How does a binder grip a surface where a few greasy patches lie among charged side chains? The target here, the spore coat protein GerQ from Bacillota, offers valine, proline and aromatic rings beside lysine, arginine and glutamates. Covering the nonpolar groups releases water, but any charge buried along with them needs a partner.

Target sequence: MEQSYVENILRLNKGKYGKFYVSFPDSVEWKDKIFTGVVEQAGRDHLIISDPSTGKWYLILMIYLNYVEFEENINYSPDFTLKGL

Starting nanobody: EVQLVESGGGVVQPGGSLRLSCAASGSTIINSLLAWYRQAPGKQRELVALITRGGYTKSADSVKGRFTISRVNAKDTVYLQMNSLRPEDTALYYCYMILFSEDPNARYWGQGTLVTVSS

Backbone model:
Amino acid sequence: MEQSYVENILRLNKGKYGKFYVSFPDSVEWKDKIFTGVVEQAGRDHLIISDPSTGKWYLILMIYLNYVEFEENINYSPDFTLKGL
Amino acid sequence: EVQLVESGGGVVQPGGSLRLSCAASGSTIINSLLAWYRQAPGKQRELVALITRGGYTKSADSVKGRFTISRVNAKDTVYLQMNSLRPEDTALYYCYMILFSEDPNARYWGQGTLVTVSS
């Protein structure tokens, strides 16, 4: 089964607390936002995080996610199942 | 059945110290995020500190430098060392666990332990 590299990396880091940098380039009011939380789930088009400090949950669309900052090492697979680099 | 039981609360004078413990039963804590919350009368419950599976800790600004969260996986126990206690730290302190499994509802609260800081 083929998955996006971003989805796969986020799945490997479930349970980590991080900062999620989101941009809304077409918005007049909301251009950039930083969300904090624990990685709960990742899918092909979305990321779900929960913020222990506020009790809020966020469904973040992948198209708006710029990058993620973790304070712990990022787990990744050195052997990707996708061929054709 | 997963249960969390807090202990170590009590009455202490300002400047004193307490160590809270939270013992898990029905599951190990190794694959979990653990946290302490507190709720003072008439206030919203607030996060005090969390500790991730990998050992990363984050504390609320109001307790930074005074409270330390730690975990001992072999004992299935999480601790909160509270130093330099202040009257505003008076609250019911709750243990919280996110157990990382296939069940997205594997989230557990303890019943709380009361900390009172008064002269």
């Amino acid at each position: 089964m083929e998955q996006s590299y971003v989805e796969n990396i986020l799945r490997l880091n479930k349970g980590k607390y991080g900062k999620f940098y989101v941009s809304f380039p077409d918005s007049v009011e909301w251009k950039d936002k930083i969300f904090t939380g624990v990685v709960e789930q990742a899918g092909r088009d979305h990321l779900i995080i929960s913020d222990p400090s506020t009790g809020k949950w966020y469904l973040i669309l992948m198209i708006y996610l710029n990058y993620v900052e973790f304070e712990e090492n990022i787990n990744y697979s050195p052997d990707f199942t996708l061929k054709g680099l | 059945e997963v249960q969390l039981v807090e202990s170590g609360g009590g009455v202490v004078q300002p400047g004193g110290s307490l160590r809270l413990s939270c013992a898990a039963s029905g599951s190990t804590i190794i694959n979990s995020l653990l946290a302490w919350y507190r709720q003072a009368p008439g206030k919203q419950r607030e996060l005090v500190a969390l500790i991730t599976r990998g050992g990363y800790t984050k504390s609320a600004d109001s307790v930074k430098g005074r409270f330390t969260i730690s975990r001992v996986n072999a004992k299935d126990t999480v601790y909160l060392q509270m130093n330099s206690l202040r009257p505003e730290d008076t609250a019911l302190y709750y243990c919280y666990m996110i157990l990382f499994s296939e069940d997205p509802n594997a989230r557990y609260w303890g019943q709380g332990t009361l900390v009172t800081v008064s002269s």

All structures and binding outcomes here are computed predictions, and none comes from an assay. Numbering runs sequentially along each chain, without an antibody scheme.

At the start, the binder's framework residues Tyr37 and Leu47 meet target Pro52, and its CDR1 residue Leu33 touches target Val38. CDR2 lies against target Tyr17, Glu71 and Glu72, while CDR3 spans target Lys14, Val38, Glu40 and Trp57. Every mutation is in the binder, and each variant is compared with the current lead, initially this sequence.

## T28S and Y56F

Provided T28S and Y56F are present, the binder's hold is predicted to tighten, and this variant becomes the lead. Binder position 28, in CDR1, makes no steady contact either way. In CDR2, Phe56 rests against target Tyr17, Glu71 and Glu72 just as tyrosine does, so the hydroxyl seems dispensable. Binder Ser101 loses its backbone hydrogen bond to target Lys14. These contacts do not explain the gain.

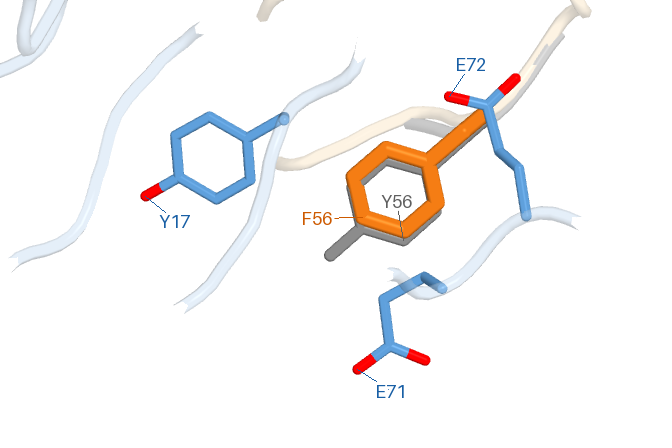
Y56F beside target Tyr17, Glu71 and Glu72, with the old side chain gray, the new one orange and target residues blue. Here and below, any dashes link polar atoms that lie close in one sampled model; only those that persist from model to model count as bonds in the text.

## S101T and R107M

If the binder is given S101T and R107M, both in CDR3, it is expected to bind far worse; no reliable complex emerges. In the current lead, Ser101 only grazes target Lys14, whereas Arg107 forms a salt bridge with target Glu40 and leans on Trp57. Methionine is long but uncharged, making the missing salt bridge a plausible cause.

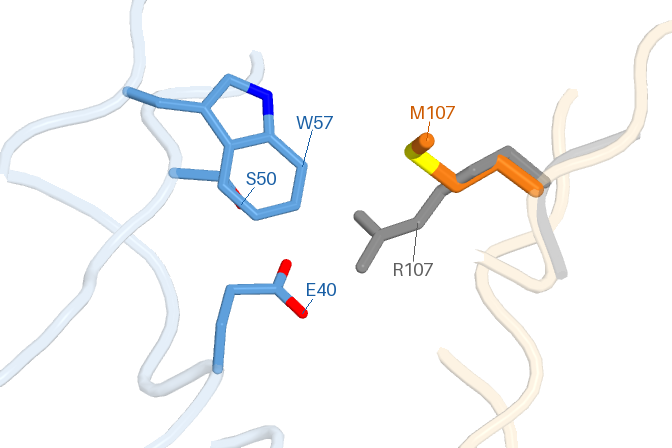
R107M with target Glu40, Ser50 and Trp57.

## A106Y

If A106Y is made, binding is expected to improve, and the mutation is carried forward. Neither side chain at this CDR3 position steadily touches the target. However, binder Ser101 regains its bond to target Lys14, and binder Asn105 gains hydrogen bonds to Lys14 and the Glu40 backbone, while binder Arg53 loses one to the Lys14 backbone. The tyrosine may act indirectly, by settling the loop.

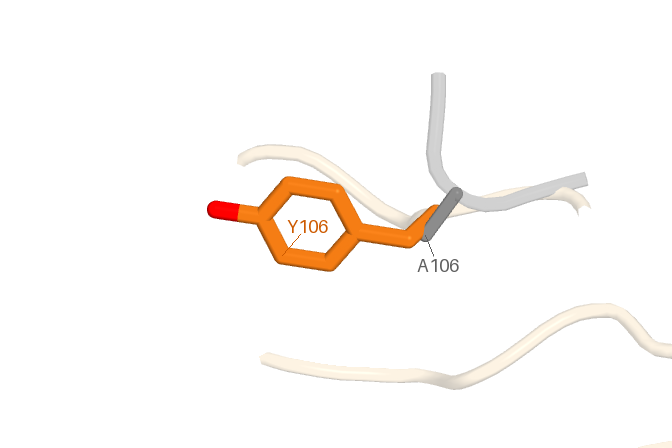
A106Y, with no target residue close enough to draw.

## T52I and S101N

With T52I and S101N present, the predicted hold loosens sharply. In CDR2, Thr52 hydrogen-bonds to target Glu72; isoleucine can only press hydrocarbon against that acid, which is probably costly. Binder Phe56 also loses Glu72, and Asn101 lacks serine's backbone bond to target Lys14. Either mutation could be responsible.

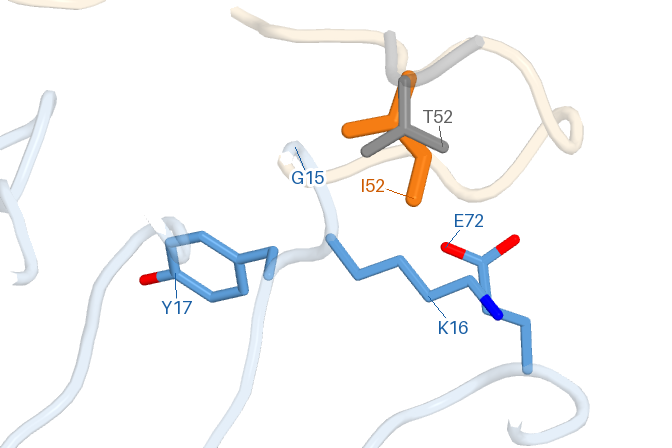
T52I with target Gly15, Lys16, Tyr17 and Glu72.

## I30D and E102D

Given I30D and E102D, the binder is expected to bind much as before, so the current lead stays. Binder position 30, in CDR1, has no steady contact in either form. Shortening Glu102 in CDR3 removes its backbone hydrogen bond to target Lys14, apparently at little cost.

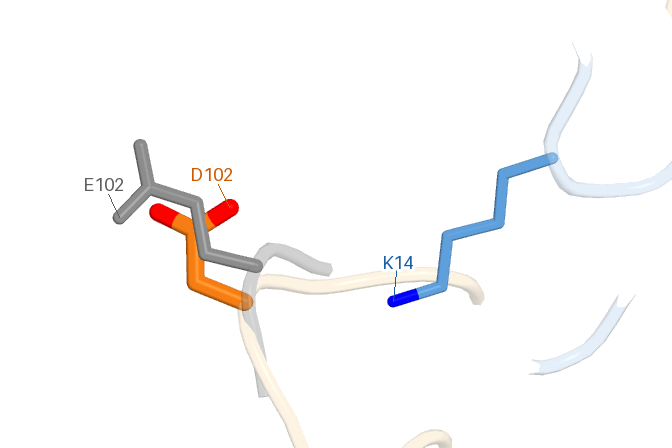
E102D beside target Lys14.

## S101G

If S101G is made, the binder is predicted to bind about equally well, and the mutation is not kept. Glycine preserves the hydrogen bond to target Lys14 because that bond uses the binder's main chain. The serine side chain evidently adds little.

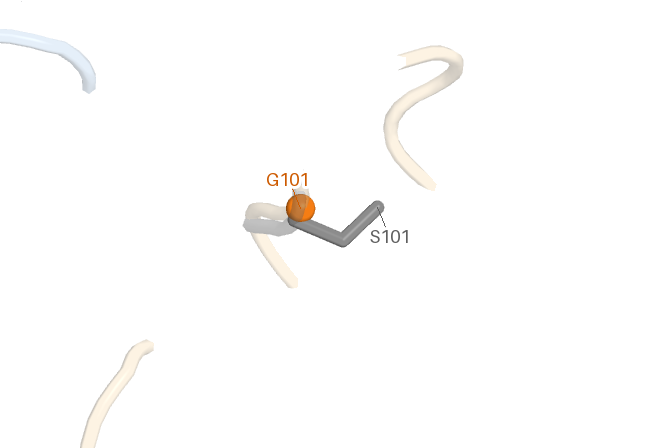
S101G, with no target residue near enough to show.

## F100Y and R107G

Provided F100Y and R107G are present, the modelled hold loosens drastically, leaving no trustworthy binding geometry. In the current lead's CDR3, Phe100 covers target Lys14, Gly15 and Val38, and Arg107 engages target Glu40, Trp57 and now Ser50. Glycine removes that whole arginine side chain. This could suffice to explain the result, so the tyrosine's effect remains unknown.

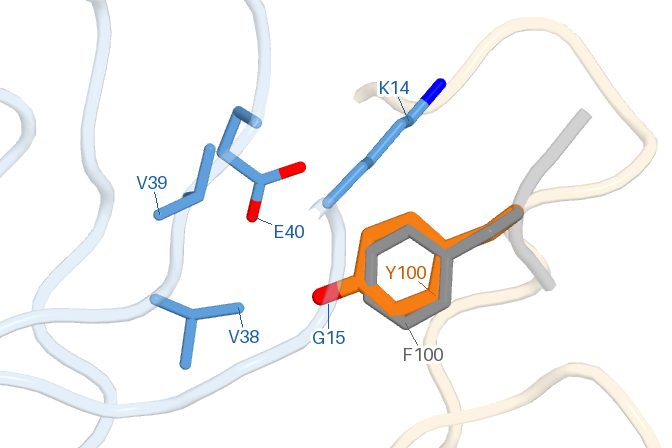
F100Y with target Lys14, Gly15, Val38, Val39 and Glu40.

## F56H and N105D

If the binder is given F56H and N105D, it is predicted to bind much worse. The smaller, more polar His56 keeps target Glu71 and Glu72 but loses Tyr17. In CDR3, neutral Asn105 hydrogen-bonds to both target Lys14 and Glu40. Aspartate forms a salt bridge with the lysine but brings negative charge near the glutamate, and repulsion may outweigh the attraction. Binder Arg107 also loses its bond to target Ser50.

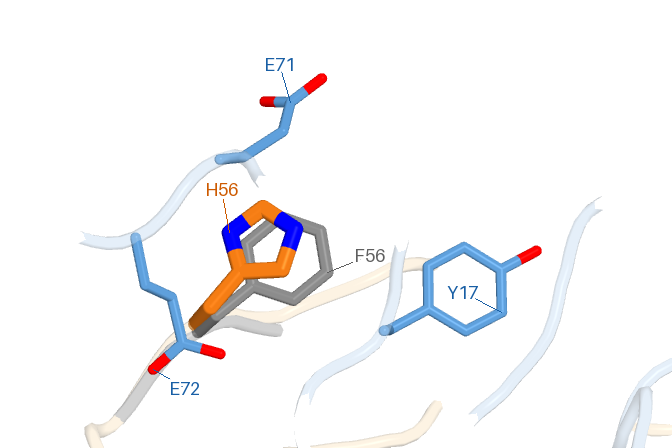
F56H with target Tyr17, Glu71 and Glu72.

## N105Y and R107G

If N105Y and R107G are made, predicted binding is far worse, with no dependable docked structure. The pair replaces both CDR3 partners of target Glu40. Tyrosine is unlikely to reproduce the amide's compact hydrogen bonding, and glycine cannot form a salt bridge.

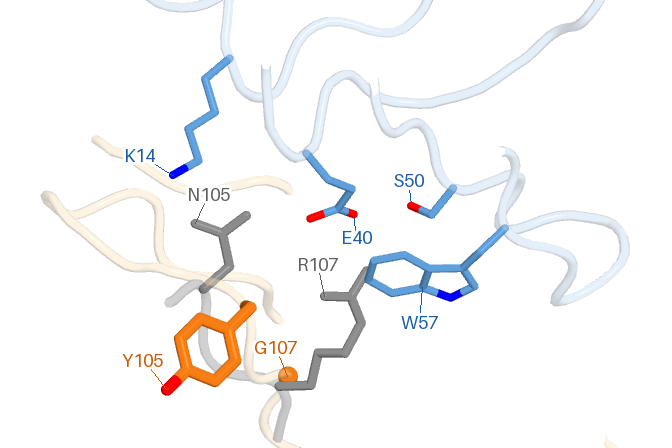
N105Y and R107G with target Lys14, Glu40, Ser50 and Trp57.

## R53S and P104V

With R53S and P104V present, the hold is expected to tighten, and this variant becomes the lead. Neither binder position, 53 in CDR2 or 104 in CDR3, has a steady contact before or after. New backbone hydrogen bonds nevertheless join binder Glu102 to target Arg11 and binder Asp103 to target Gln41. Removing proline's ring constraint may let CDR3 adjust, though the two mutations are not tested separately.

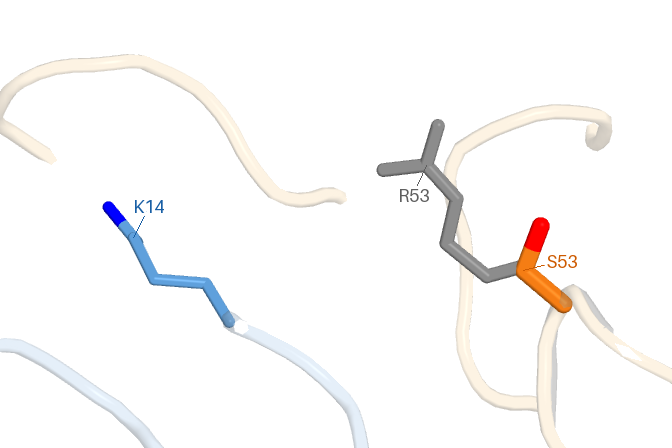
R53S near target Lys14.

## G54A and F100V

Given G54A and F100V, the binder is predicted to bind worse. In CDR2, Ala54 merely brushes target Glu72, as glycine does. Val100 keeps target Lys14 but loses Gly15 and Val38, suggesting it is too small to replace the ring. Binder Ile98 reaches Val38 instead and Asp103 gains a backbone bond to Lys14, but binder Glu102 and Asn105 lose hydrogen bonds.

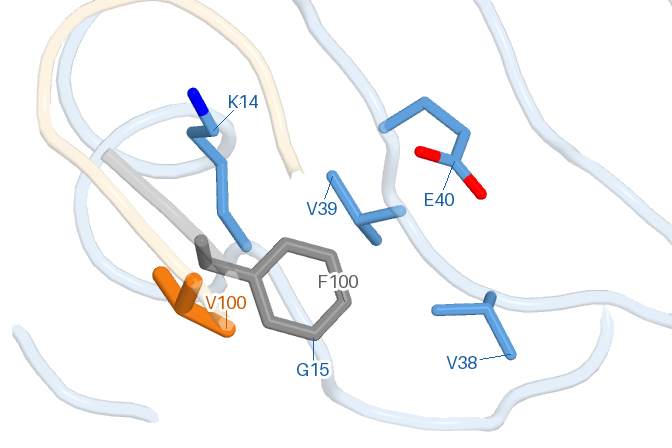
F100V with target Lys14, Gly15, Val38, Val39 and Glu40.

## F56W

If F56W is made, predicted binding is about the same, so phenylalanine stays. Tryptophan touches the same target residues: Tyr17, Glu71 and Glu72. Meanwhile, binder Leu50 loses Tyr17 and binder Glu102 loses its bond to target Lys14. The larger ring seems to fit without adding anything.

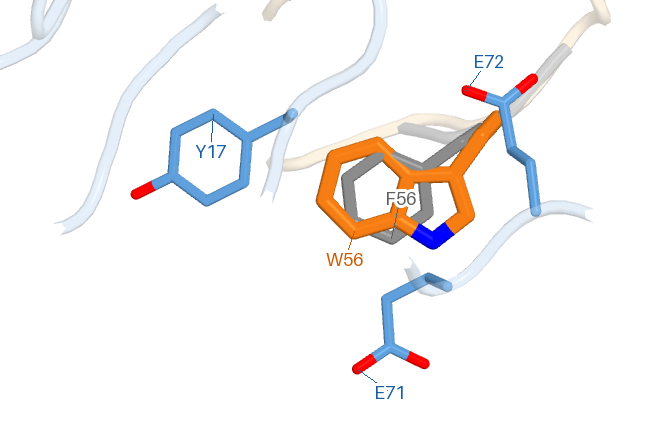
F56W with target Tyr17, Glu71 and Glu72.

## T52R and E102Q

Provided T52R and E102Q are present, the computed hold loosens greatly. Arg52 exchanges threonine's hydrogen bond for a salt bridge with target Glu72, and also reaches Gly15 and Lys16. But Gln102 loses the backbone bonds to target Arg11 and Lys14, and binder Asp103 loses its bond to target Gln41. Arginine's bulk may disturb the fit, or the CDR3 losses may dominate.

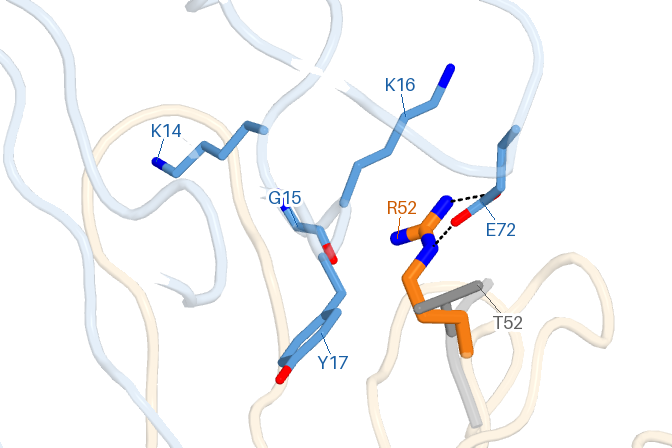
T52R with target Lys14, Gly15, Lys16, Tyr17 and Glu72.

## K58G and F100E

If the binder is given K58G and F100E, it is predicted to bind far worse. Gly58, in CDR2, gives up lysine's contact with target Tyr17. Glu100 retains only target Lys14, and its carboxylate is a poor match for the nonpolar Val38, which binder Leu33 also loses. New backbone hydrogen bonds elsewhere apparently cannot replace this packing.

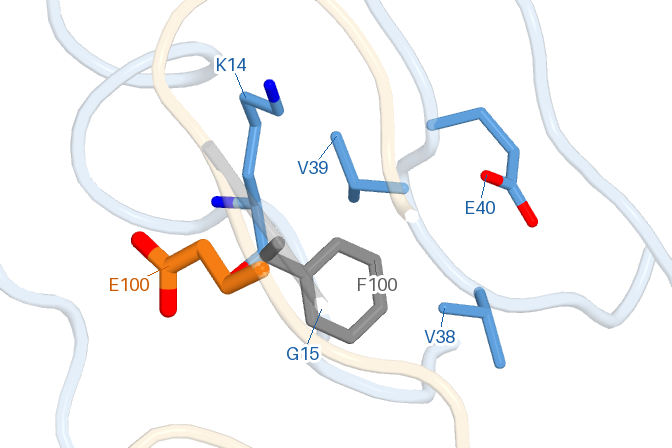
F100E with target Lys14, Gly15, Val38, Val39 and Glu40.

## T52Y and F56N

If T52Y and F56N are made, binding is expected to be much worse. Tyr52 abandons the bond to target Glu72 and lies against Tyr17 and Val38, while Asn56 loses Tyr17 and only skims Glu71 and Glu72. Binder Leu33, Leu47 and Leu50 lose target Val38, Pro52 and Tyr17, respectively. The relocated ring may be wedging the surfaces apart.

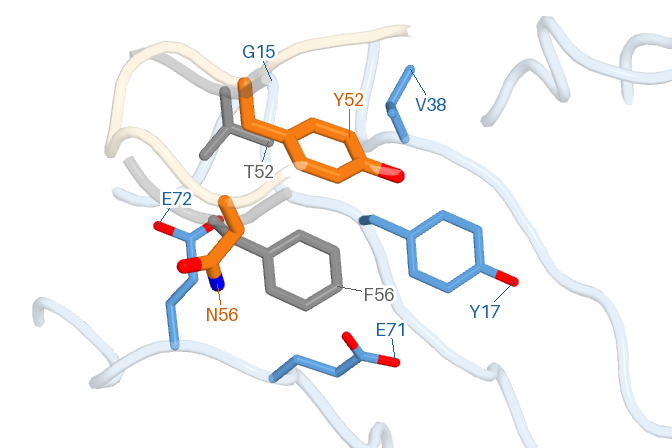
T52Y and F56N with target Gly15, Tyr17, Val38, Glu71 and Glu72.

## G55S

With G55S present, the predicted hold is essentially unchanged, and the current lead stays. Both glycine and serine at this CDR2 position make only glancing contact with target Glu72, so the added hydroxyl seems to find no useful partner.

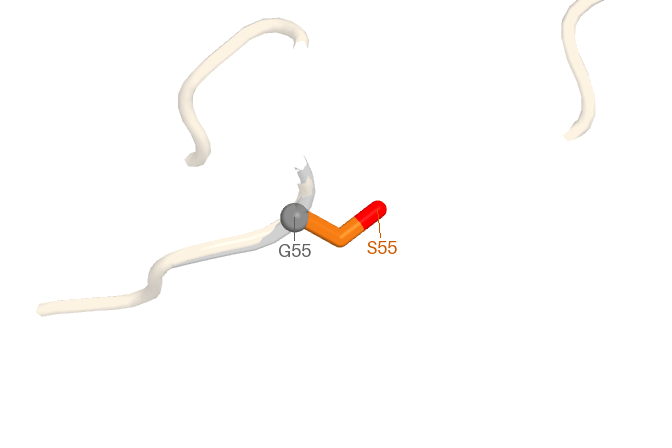
G55S, with no target residue close enough to draw.

## G54Y and E102N

Given G54Y and E102N, the binder is expected to bind worse. Tyr54 adds contact with target Lys16 and Glu72, but Asn102 loses the backbone bonds to target Arg11 and Lys14. The new packing may not repay that loss, or the ring may itself strain a turn suited to glycine.

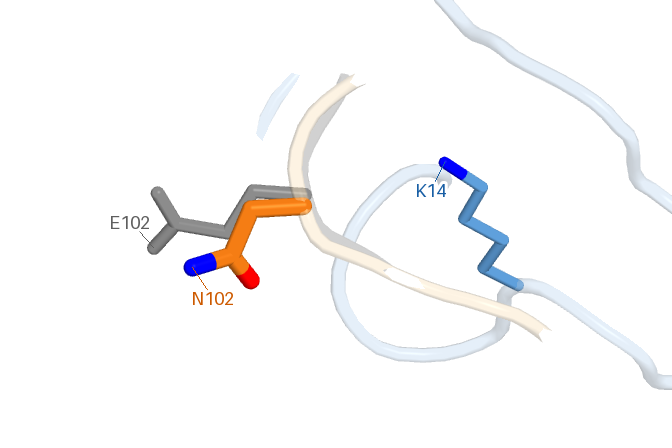
E102N beside target Lys14.

## What this target wants

The best design carries T28S, R53S, Y56F, P104V and A106Y. It is predicted to bind far better than the starting nanobody, with a confidently modelled interface.

Final sequence: EVQLVESGGGVVQPGGSLRLSCAASGSSIINSLLAWYRQAPGKQRELVALITSGGFTKSADSVKGRFTISRVNAKDTVYLQMNSLRPEDTALYYCYMILFSEDVNYRYWGQGTLVTVSS

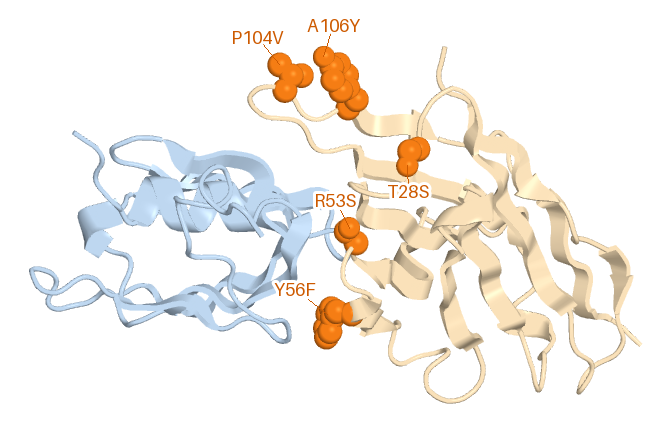
The final complex, with the target pale blue, the binder pale orange and side chains that differ from the start as orange spheres.

The predictions favor a large aromatic ring at binder position 56, against target Tyr17, and phenylalanine at 100, over target Gly15 and Val38. Binder Leu33, Leu47, Leu50 and Lys58 complete the packing, and Tyr37 bonds to the backbone of target Pro52.

For the polar contacts, they favor small, hydroxyl-bearing Thr52 facing target Glu72, neutral Asn105 between target Lys14 and Glu40, and positive Arg107 pairing with Glu40. Binder Glu102 and Asp103 reach target Arg11, the latter through a salt bridge. Positions without steady contacts also deserve attention, as A106Y shows.

The predictions argue against removing Arg107, enlarging Thr52, placing an acid at 105, or using smaller or charged residues at 56 and 100. Each of those warnings rests on paired mutations, so the blame on any single position remains an inference.